Client: A proline in a loop of the transcriptional regulator MntR stands out at this site, with side chains from both helices of a 65-residue minibinder gathered around it.

The target sequence is MDQKQSSEDYLEAILVLSERLPVVRSVDIANELGFKKPSISVAMKKLREKKLVTVNDSGFIYLTDAGKAIAEEIYERHTLFTKWLTKLGVDSTIAANDACRIEHAISKESFEAIKKYIKLKSLF

The starting binder is MTEAQKARLRDLRRKYRRMKANVSEAARDPRNRSPEAQARIDRRPRELVRVWEELTRLERRYLAQ

Predicted complex (target, then binder):
Amino acid sequence: MDQKQSSEDYLEAILVLSERLPVVRSVDIANELGFKKPSISVAMKKLREKKLVTVNDSGFIYLTDAGKAIAEEIYERHTLFTKWLTKLGVDSTIAANDACRIEHAISKESFEAIKKYIKLKSLF
Amino acid sequence: MTEAQKARLRDLRRKYRRMKANVSEAARDPRNRSPEAQARIDRRPRELVRVWEELTRLERRYLAQ
Repeated sequence: MDQKQSSEDYLEAILVLSERLPVVRSVDIANELGFKKPSISVAMKKLREKKLVTVNDSGFIYLTDAGKAIAEEIYERHTLFTKWLTKLGVDSTIAANDACRIEHAISKESFEAIKKYIKLKSLF
Repeated sequence: MTEAQKARLRDLRRKYRRMKANVSEAARDPRNRSPEAQARIDRRPRELVRVWEELTRLERRYLAQ
């Protein structure tokens, strides 16, 4: 698995969980991502070393500003592509899966251009 | 649900949202990244969990009526 893609999946999961739960713990991430992911402990160590998350003495996980910025961008890409593909007639499950593949692959410049185009055309 | 129950949930939800925003902001503050600072502020997330548990308990009770 690409380290960039894996890190972004973890950050996105933490963002989503933080909206539903008062605190986010490693067990919450494991449940959200299923048992398909690598060791959560190793992933959190890497994210902490990159200063993208903090883990307090109680084991609660928080996004730093840098981690939150990455998570929010990936989440925005996911929701935009899922919604747009569904609007184009793609099955919602397929659209979500394809959005997951696209959200990590494109540059910020390309995403912003696509978002602007979709917004202008959707006003019709 | 009674008007009193609605008011209780509304107030508790507002408290929860305000506390959660405060906890999130403190956790993101670079001045709080050291272990010593995290230990100092760690009480807030634990209190937030208690508020969330009470809110959840009341929602289950009131909505089950």

How do they meet?

Consultant: That is target Pro22, covered by binder Tyr16, Leu48, Val49 and Trp52. Nearby, the target's strands offer the aromatic rings of Phe60 and Tyr62, with polar contacts on either side. All the structures and binding outcomes here come from computation, not measurement. Each mutant is built on the best design so far, the incumbent, and compared with it.

Client: What does Lys20Thr + Pro45Arg + Arg46Val do? Binder Lys20 hydrogen-bonds to the backbone of target Ser18, Glu19 and Leu21. Binder Pro45 rests on target Phe60, and Arg46 grazes target Ser58 and Phe60.

Consultant: It is a poorer predicted binder, with no reliable placement on the target. Threonine is probably too short to reach that backbone, though the other mutations may contribute.

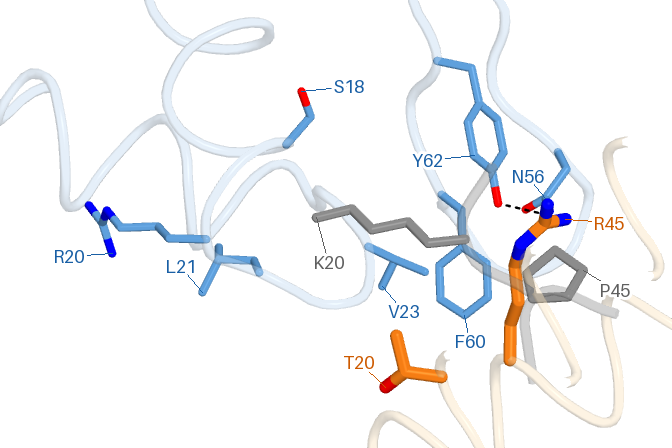
Pro45Arg and Lys20Thr near target Ser18, Leu21, Phe60 and Tyr62, with old side chains gray, new ones orange and target residues blue. The close-ups each come from a single predicted structure, whose polar contacts are dashed; the text goes by what most predictions agree on, which may be fewer bonds.

Client: And Lys20Leu + Gln38Phe + Arg46Asn? Besides the same lysine and arginine, this changes binder Gln38, which brushes target Asn56.

Consultant: That makes a far poorer predicted binder, whose position is uncertain. Leucine's side chain cannot donate hydrogen bonds, which may be part of the cost.

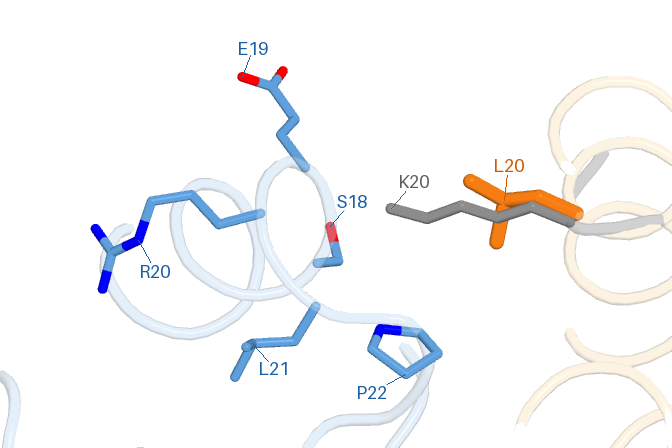
Lys20Leu laid onto the incumbent's pose, beside target Ser18 through Pro22.

Client: How about Lys20Gly + Gln38Met + Val49Leu? Binder Val49 sits against target Pro22 and Val23.

Consultant: Again a far poorer predicted binder, without dependable contacts to inspect. Glycine removes the lysine side chain entirely, a plausible cause that this combination cannot isolate.

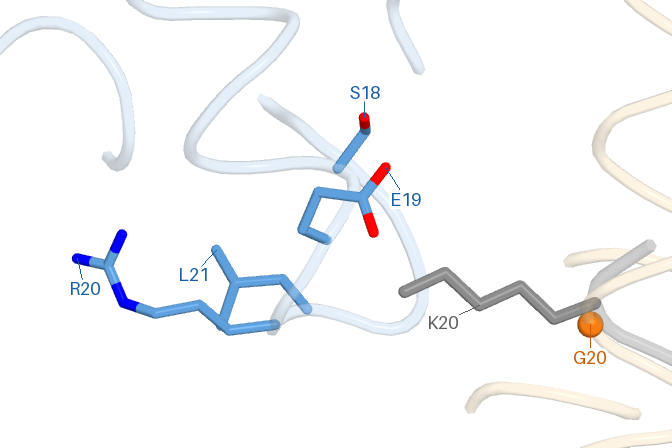
Lys20Gly beside target Ser18, Glu19, Arg20 and Leu21.

Client: Pro45Arg + Leu48Phe + Val49Ile changes the second helix where it meets target Phe60, Pro22 and Val23. What happens?

Consultant: The mutant is a poorer predicted binder and settles into no clear arrangement. Added bulk or altered branching may fit badly around the target's proline loop.

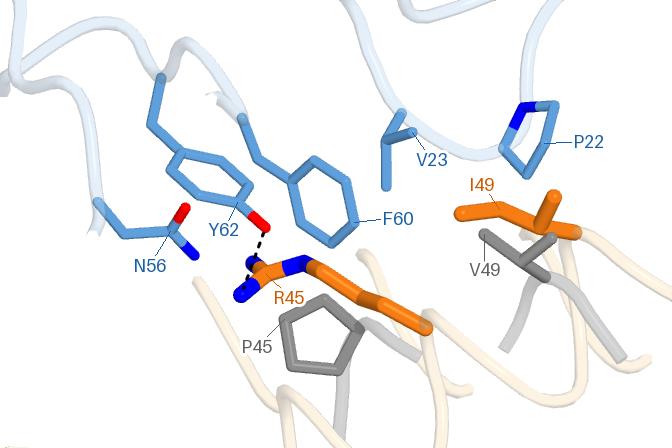
Pro45Arg and Val49Ile with target Pro22, Val23, Phe60 and Tyr62.

Client: What of Arg28Leu + Leu48Lys + Val49Leu? Binder Arg28 lies against target Thr64 and Lys68 and forms a salt bridge with Asp65. The other two touch target Pro22.

Consultant: A poorer predicted binder results. Its geometry is unresolved, but removing a salt bridge and putting a charge into a nonpolar cluster could both hurt.

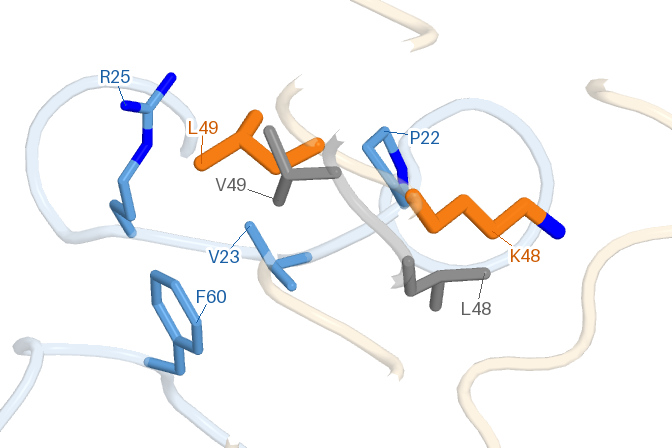
Val49Leu and Leu48Lys near target Pro22, Val23, Arg25 and Phe60.

Client: And Lys20Arg + Asp42Glu + Pro45Met? Alongside the backbone-binding lysine and the proline on target Phe60, it changes binder Asp42, which hydrogen-bonds to target Asn56 and Ser58.

Consultant: This is a poorer predicted binder, with no trustworthy pose. The charges are preserved, so shape may matter: arginine's broad tip might not fit where lysine's compact one does.

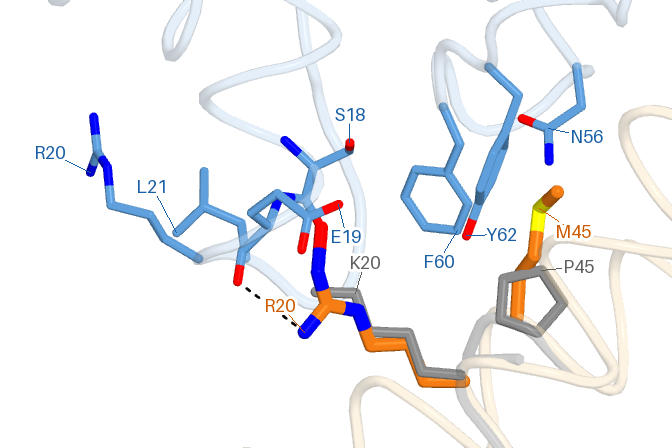
Lys20Arg and Pro45Met with target Ser18, Leu21, Phe60 and Tyr62.

Client: What about Lys20Arg + Asp42Glu + Glu53Arg? The same hydrogen-bonding residues change, along with binder Glu53, which has no lasting target contact.

Consultant: It too is a poorer predicted binder that cannot be placed reliably. Suspicion falls on the mutations shared with the previous mutant, but this does not separate them.

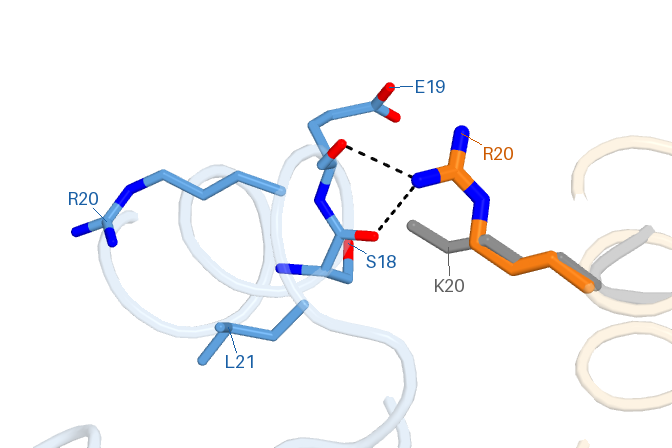
Lys20Arg beside target Ser18 through Leu21.

Client: How does Asp42Leu fare alone, replacing the binder's link to target Asn56 and Ser58?

Consultant: It gives a poorer predicted binder, with uncertain contacts. Since nothing else changes, I infer that this polar edge of the target prefers a hydrogen-bonding partner.

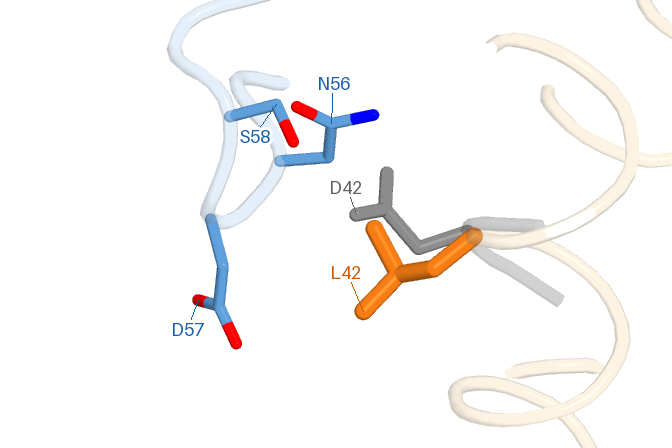
Asp42Leu beside target Asn56, Asp57 and Ser58.

Client: And Lys20Leu + Glu25Arg + Asp42Glu? Binder Glu25 makes no consistent contact, unlike the hydrogen-bonding lysine and aspartate.

Consultant: The result is a far poorer predicted binder with no settled pose. Both mutants carrying Lys20Leu fall a long way, consistent with the lysine acting as an anchor.

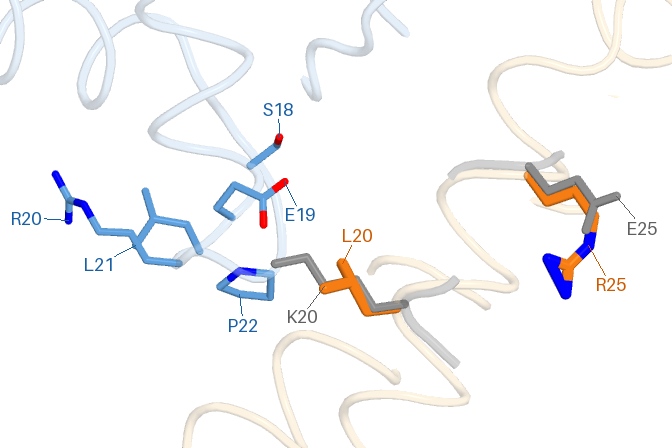
Lys20Leu and Glu25Arg, with target Ser18 through Pro22.

Client: What does Pro45Met do alone, where the binder's proline rests on target Phe60?

Consultant: It makes a far better predicted binder and becomes the incumbent. Methionine reaches target Val23 and Tyr62 as well as Phe60. Binder Gln38 gains a hydrogen bond to target Tyr62, while binder Val23 loses contact with that ring. Wider nonpolar packing may help, as may removing a proline from a helix. The earlier loss with Pro45Met therefore seems due to its companions.

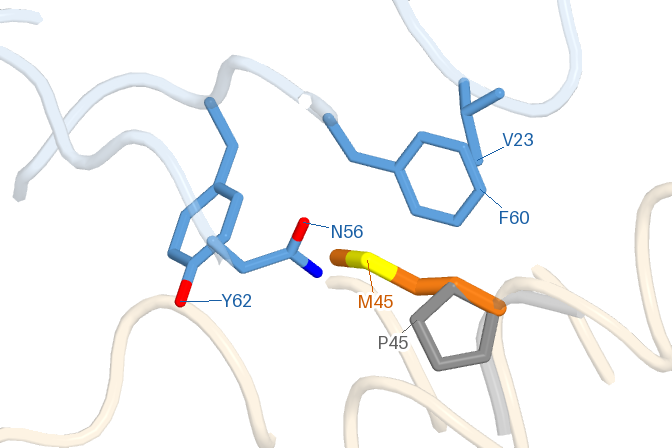
Pro45Met with target Val23, Asn56, Phe60 and Tyr62.

Client: With Met45 carried forward, what about Val23Ile? That binder valine now has no stable contact.

Consultant: It is a far poorer predicted binder, and its placement becomes unreliable. The contacts do not explain so large an effect.

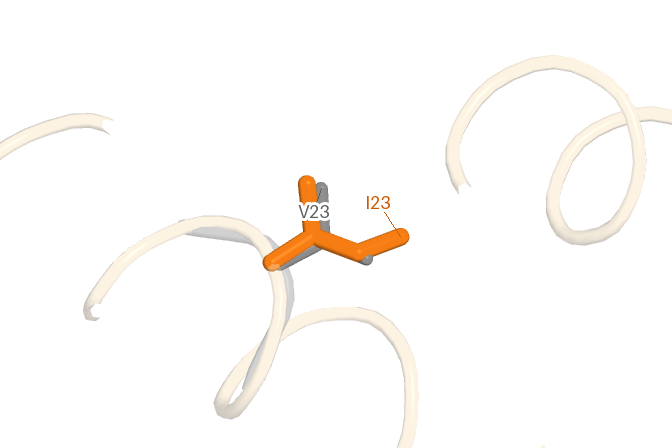
Val23Ile laid onto the incumbent's pose, with no target residue close enough to draw.

Client: And Val23Ile + Asp42Glu + Met45Gly? The valine is out of steady contact, the aspartate bonds to target Asn56 and Ser58, and the methionine covers target Val23, Phe60 and Tyr62.

Consultant: Together they give a far better predicted binder, and all three pass into the new incumbent. Binder Glu42 lies against target Asn56 and hydrogen-bonds to both the side chain and backbone of Ser58, despite the like charge of Asp57 nearby. Binder Gly45 hardly meets the target, but Ile23 and Ile41 now press on target Tyr62, which loses its bond to binder Gln38. Binder Arg33 gains contact with target Thr54.

Since Val23Ile hurts alone, its effect seems to depend on its partners. Perhaps glycine leaves room for the helices to settle differently while the longer glutamate reaches the loop, but no single mutation can take the credit.

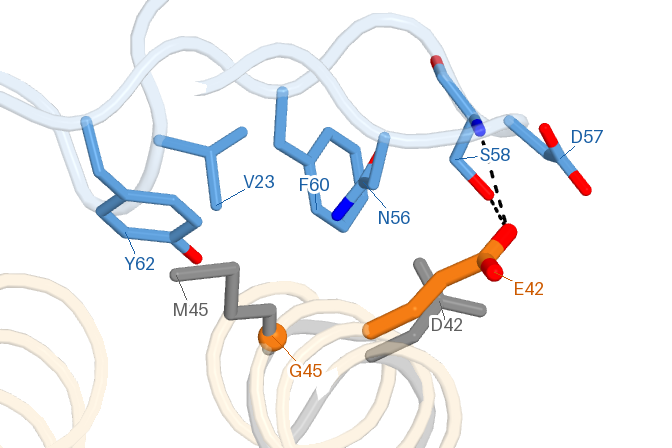
Asp42Glu and Met45Gly with target Asn56, Asp57, Ser58, Phe60 and Tyr62.

Client: What does Trp52Ile do to that incumbent? The binder's tryptophan lies on target Pro22.

Consultant: It leaves a far poorer predicted binder, lacking a well-defined pose. Aromatic faces stack well on proline rings, and the smaller isoleucine probably cannot supply that surface.

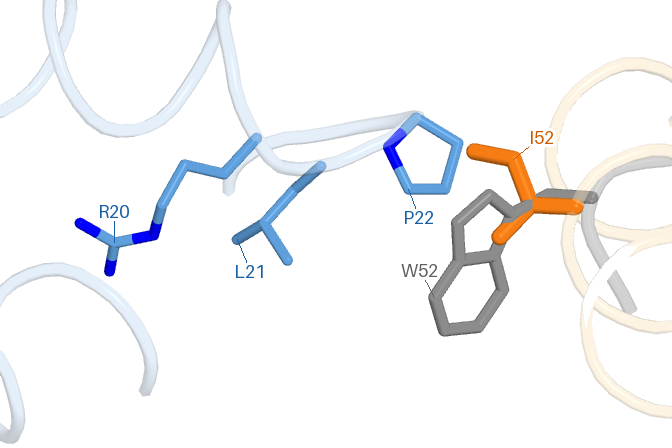
Trp52Ile laid onto the incumbent's pose, beside target Arg20, Leu21 and Pro22.

Client: How about Ala27Trp + Glu42Asn + Leu48Phe? The alanine touches target Tyr62, the glutamate bonds to target Ser58, and the leucine meets target Pro22.

Consultant: That mutant is a far poorer predicted binder, with no arrangement to trust. The large rings may crowd the interface, and asparagine may lack the reach needed in this background.

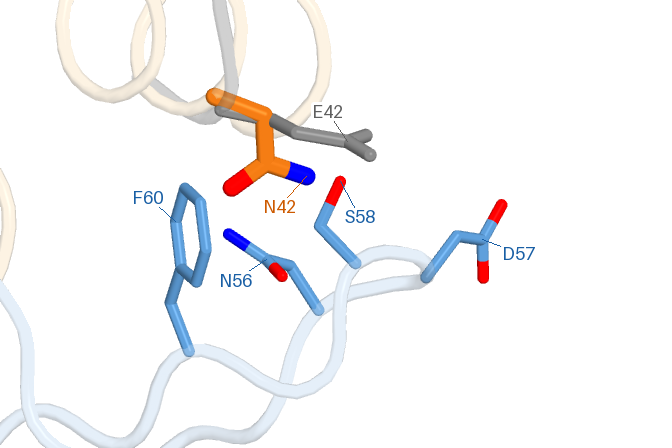
Glu42Asn laid onto the incumbent's pose, near target Asn56, Asp57, Ser58 and Phe60.

Client: And Val49Glu, at the binder's contact with target Pro22 and Val23?

Consultant: A far poorer predicted binder emerges, with its position unresolved. Burying a carboxylate against these nonpolar residues would likely cost it water without offering a partner.

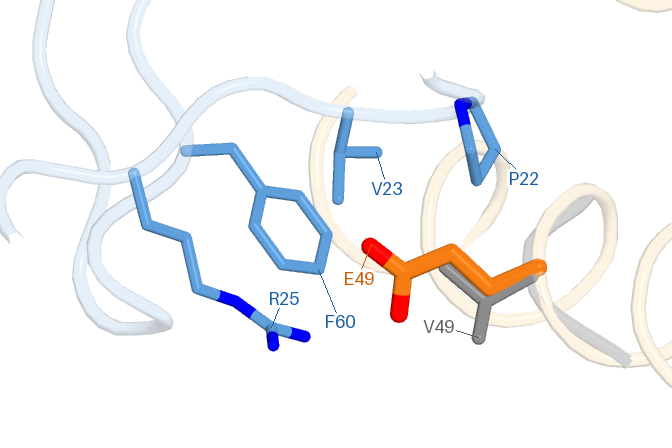
Val49Glu laid onto the incumbent's pose, near target Pro22, Val23, Arg25 and Phe60.

Client: What about Arg28Met + Ile41Met + Trp52Ile? These binder residues hold target Asp65 and its neighbors, Tyr62 and Pro22, respectively.

Consultant: It is a far poorer predicted binder, and it sits differently. Binder Met28 has no steady partner, Met41 touches target Thr93 and makes a backbone hydrogen bond to it, and Ile52 meets target Thr79 and Thr82. Trp52Ile is damaging alone, so it may be enough to explain the loss.

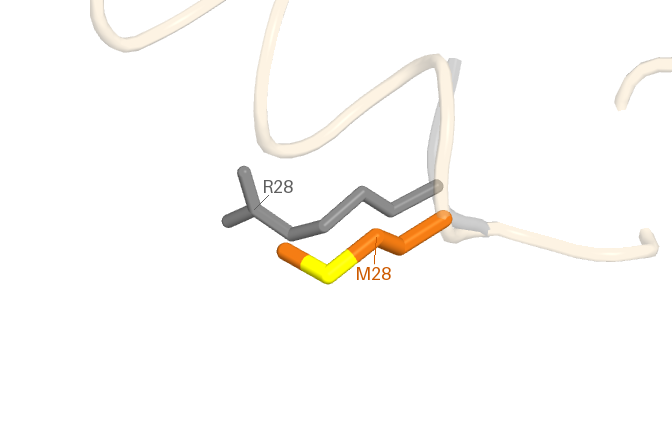
Arg28Met with the incumbent laid onto the mutant's pose, and no target residue close enough to draw.

Client: And Lys20Arg + Glu42Asp + Gly45Met? The lysine now bonds to the backbone of target Ser18 and Leu21, the glutamate holds target Ser58, and the glycine skims target Val23, Phe60 and Tyr62.

Consultant: This gives a far poorer predicted binder with no clear placement. It recreates the unfavorable Val23Ile single mutant and adds Lys20Arg, so either feature could be responsible.

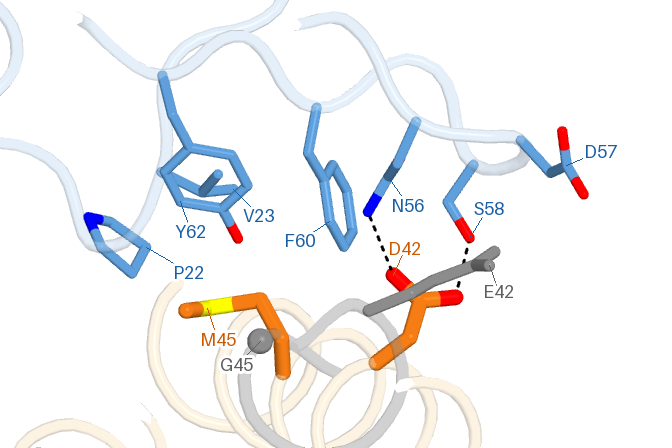
Glu42Asp and Gly45Met with target Val23, Asn56, Ser58, Phe60 and Tyr62.

Client: What does Arg28His do? The binder's arginine touches target Thr64 and pairs with Asp65, but also lies against the positively charged Lys68.

Consultant: It is about as good a predicted binder, so the incumbent stays. Histidine contacts target Leu63 and Lys68 and hydrogen-bonds to the Leu63 backbone, while its own backbone bonds to that of target Asp65. These contacts, and perhaps less repulsion, may offset the lost salt bridge.

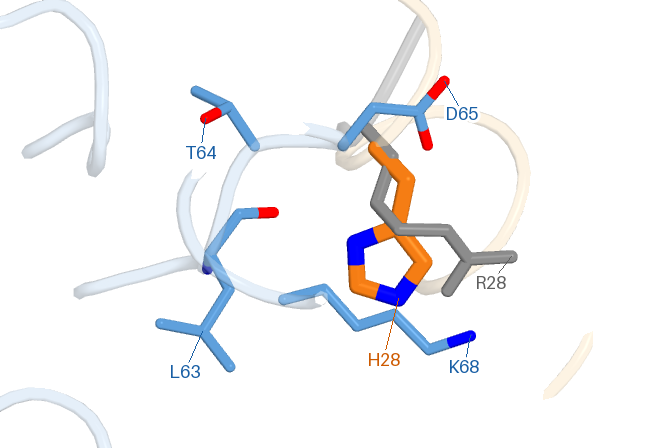
Arg28His with target Leu63, Thr64, Asp65 and Lys68.

Client: Which design comes out best overall?

Consultant: The one carrying Val23Ile + Asp42Glu + Pro45Gly relative to the start. It is a far better predicted binder than the starting design, with a confidently modelled interface.

Its sequence is MTEAQKARLRDLRRKYRRMKANISEAARDPRNRSPEAQARIERRGRELVRVWEELTRLERRYLAQ

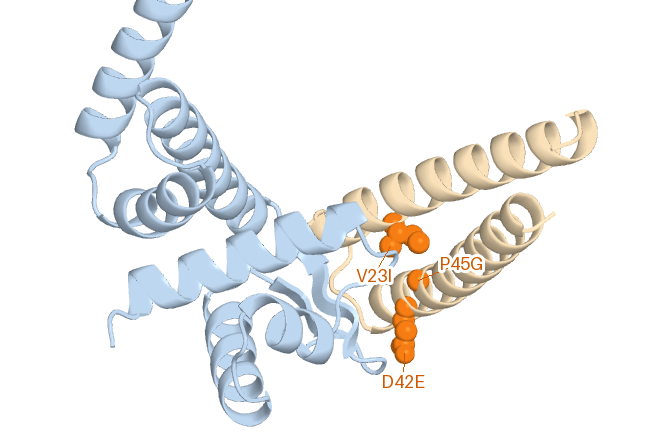
The whole final complex, with the target pale blue, the binder pale orange and side chains that differ from the start as orange spheres.

Client: So what does this target want from a binder?

Consultant: The predictions favor a nonpolar cover for target Pro22, made of binder Tyr16, Leu48, Val49 and Trp52. The clearest evidence is for keeping the large aromatic at 52 and avoiding a negative charge at 49. They also favor binder Lys20 against the target backbone at Ser18 and Leu21, although its replacements all come with other mutations.

At binder position 42 they favor a carboxylate reaching target Ser58, and disfavor leucine. Glutamate does best there in company with Gly45 and Ile23, an arrangement in which binder Ile23, Ala27 and Ile41 surround target Tyr62. Treat those three mutations as a set, since Val23Ile without the others lowers predicted binding. Proline at 45 looks best avoided, and so, less certainly, does extra bulk at 27 or 48. Binder position 28 has some latitude, with either arginine or histidine making polar contacts around target Asp65.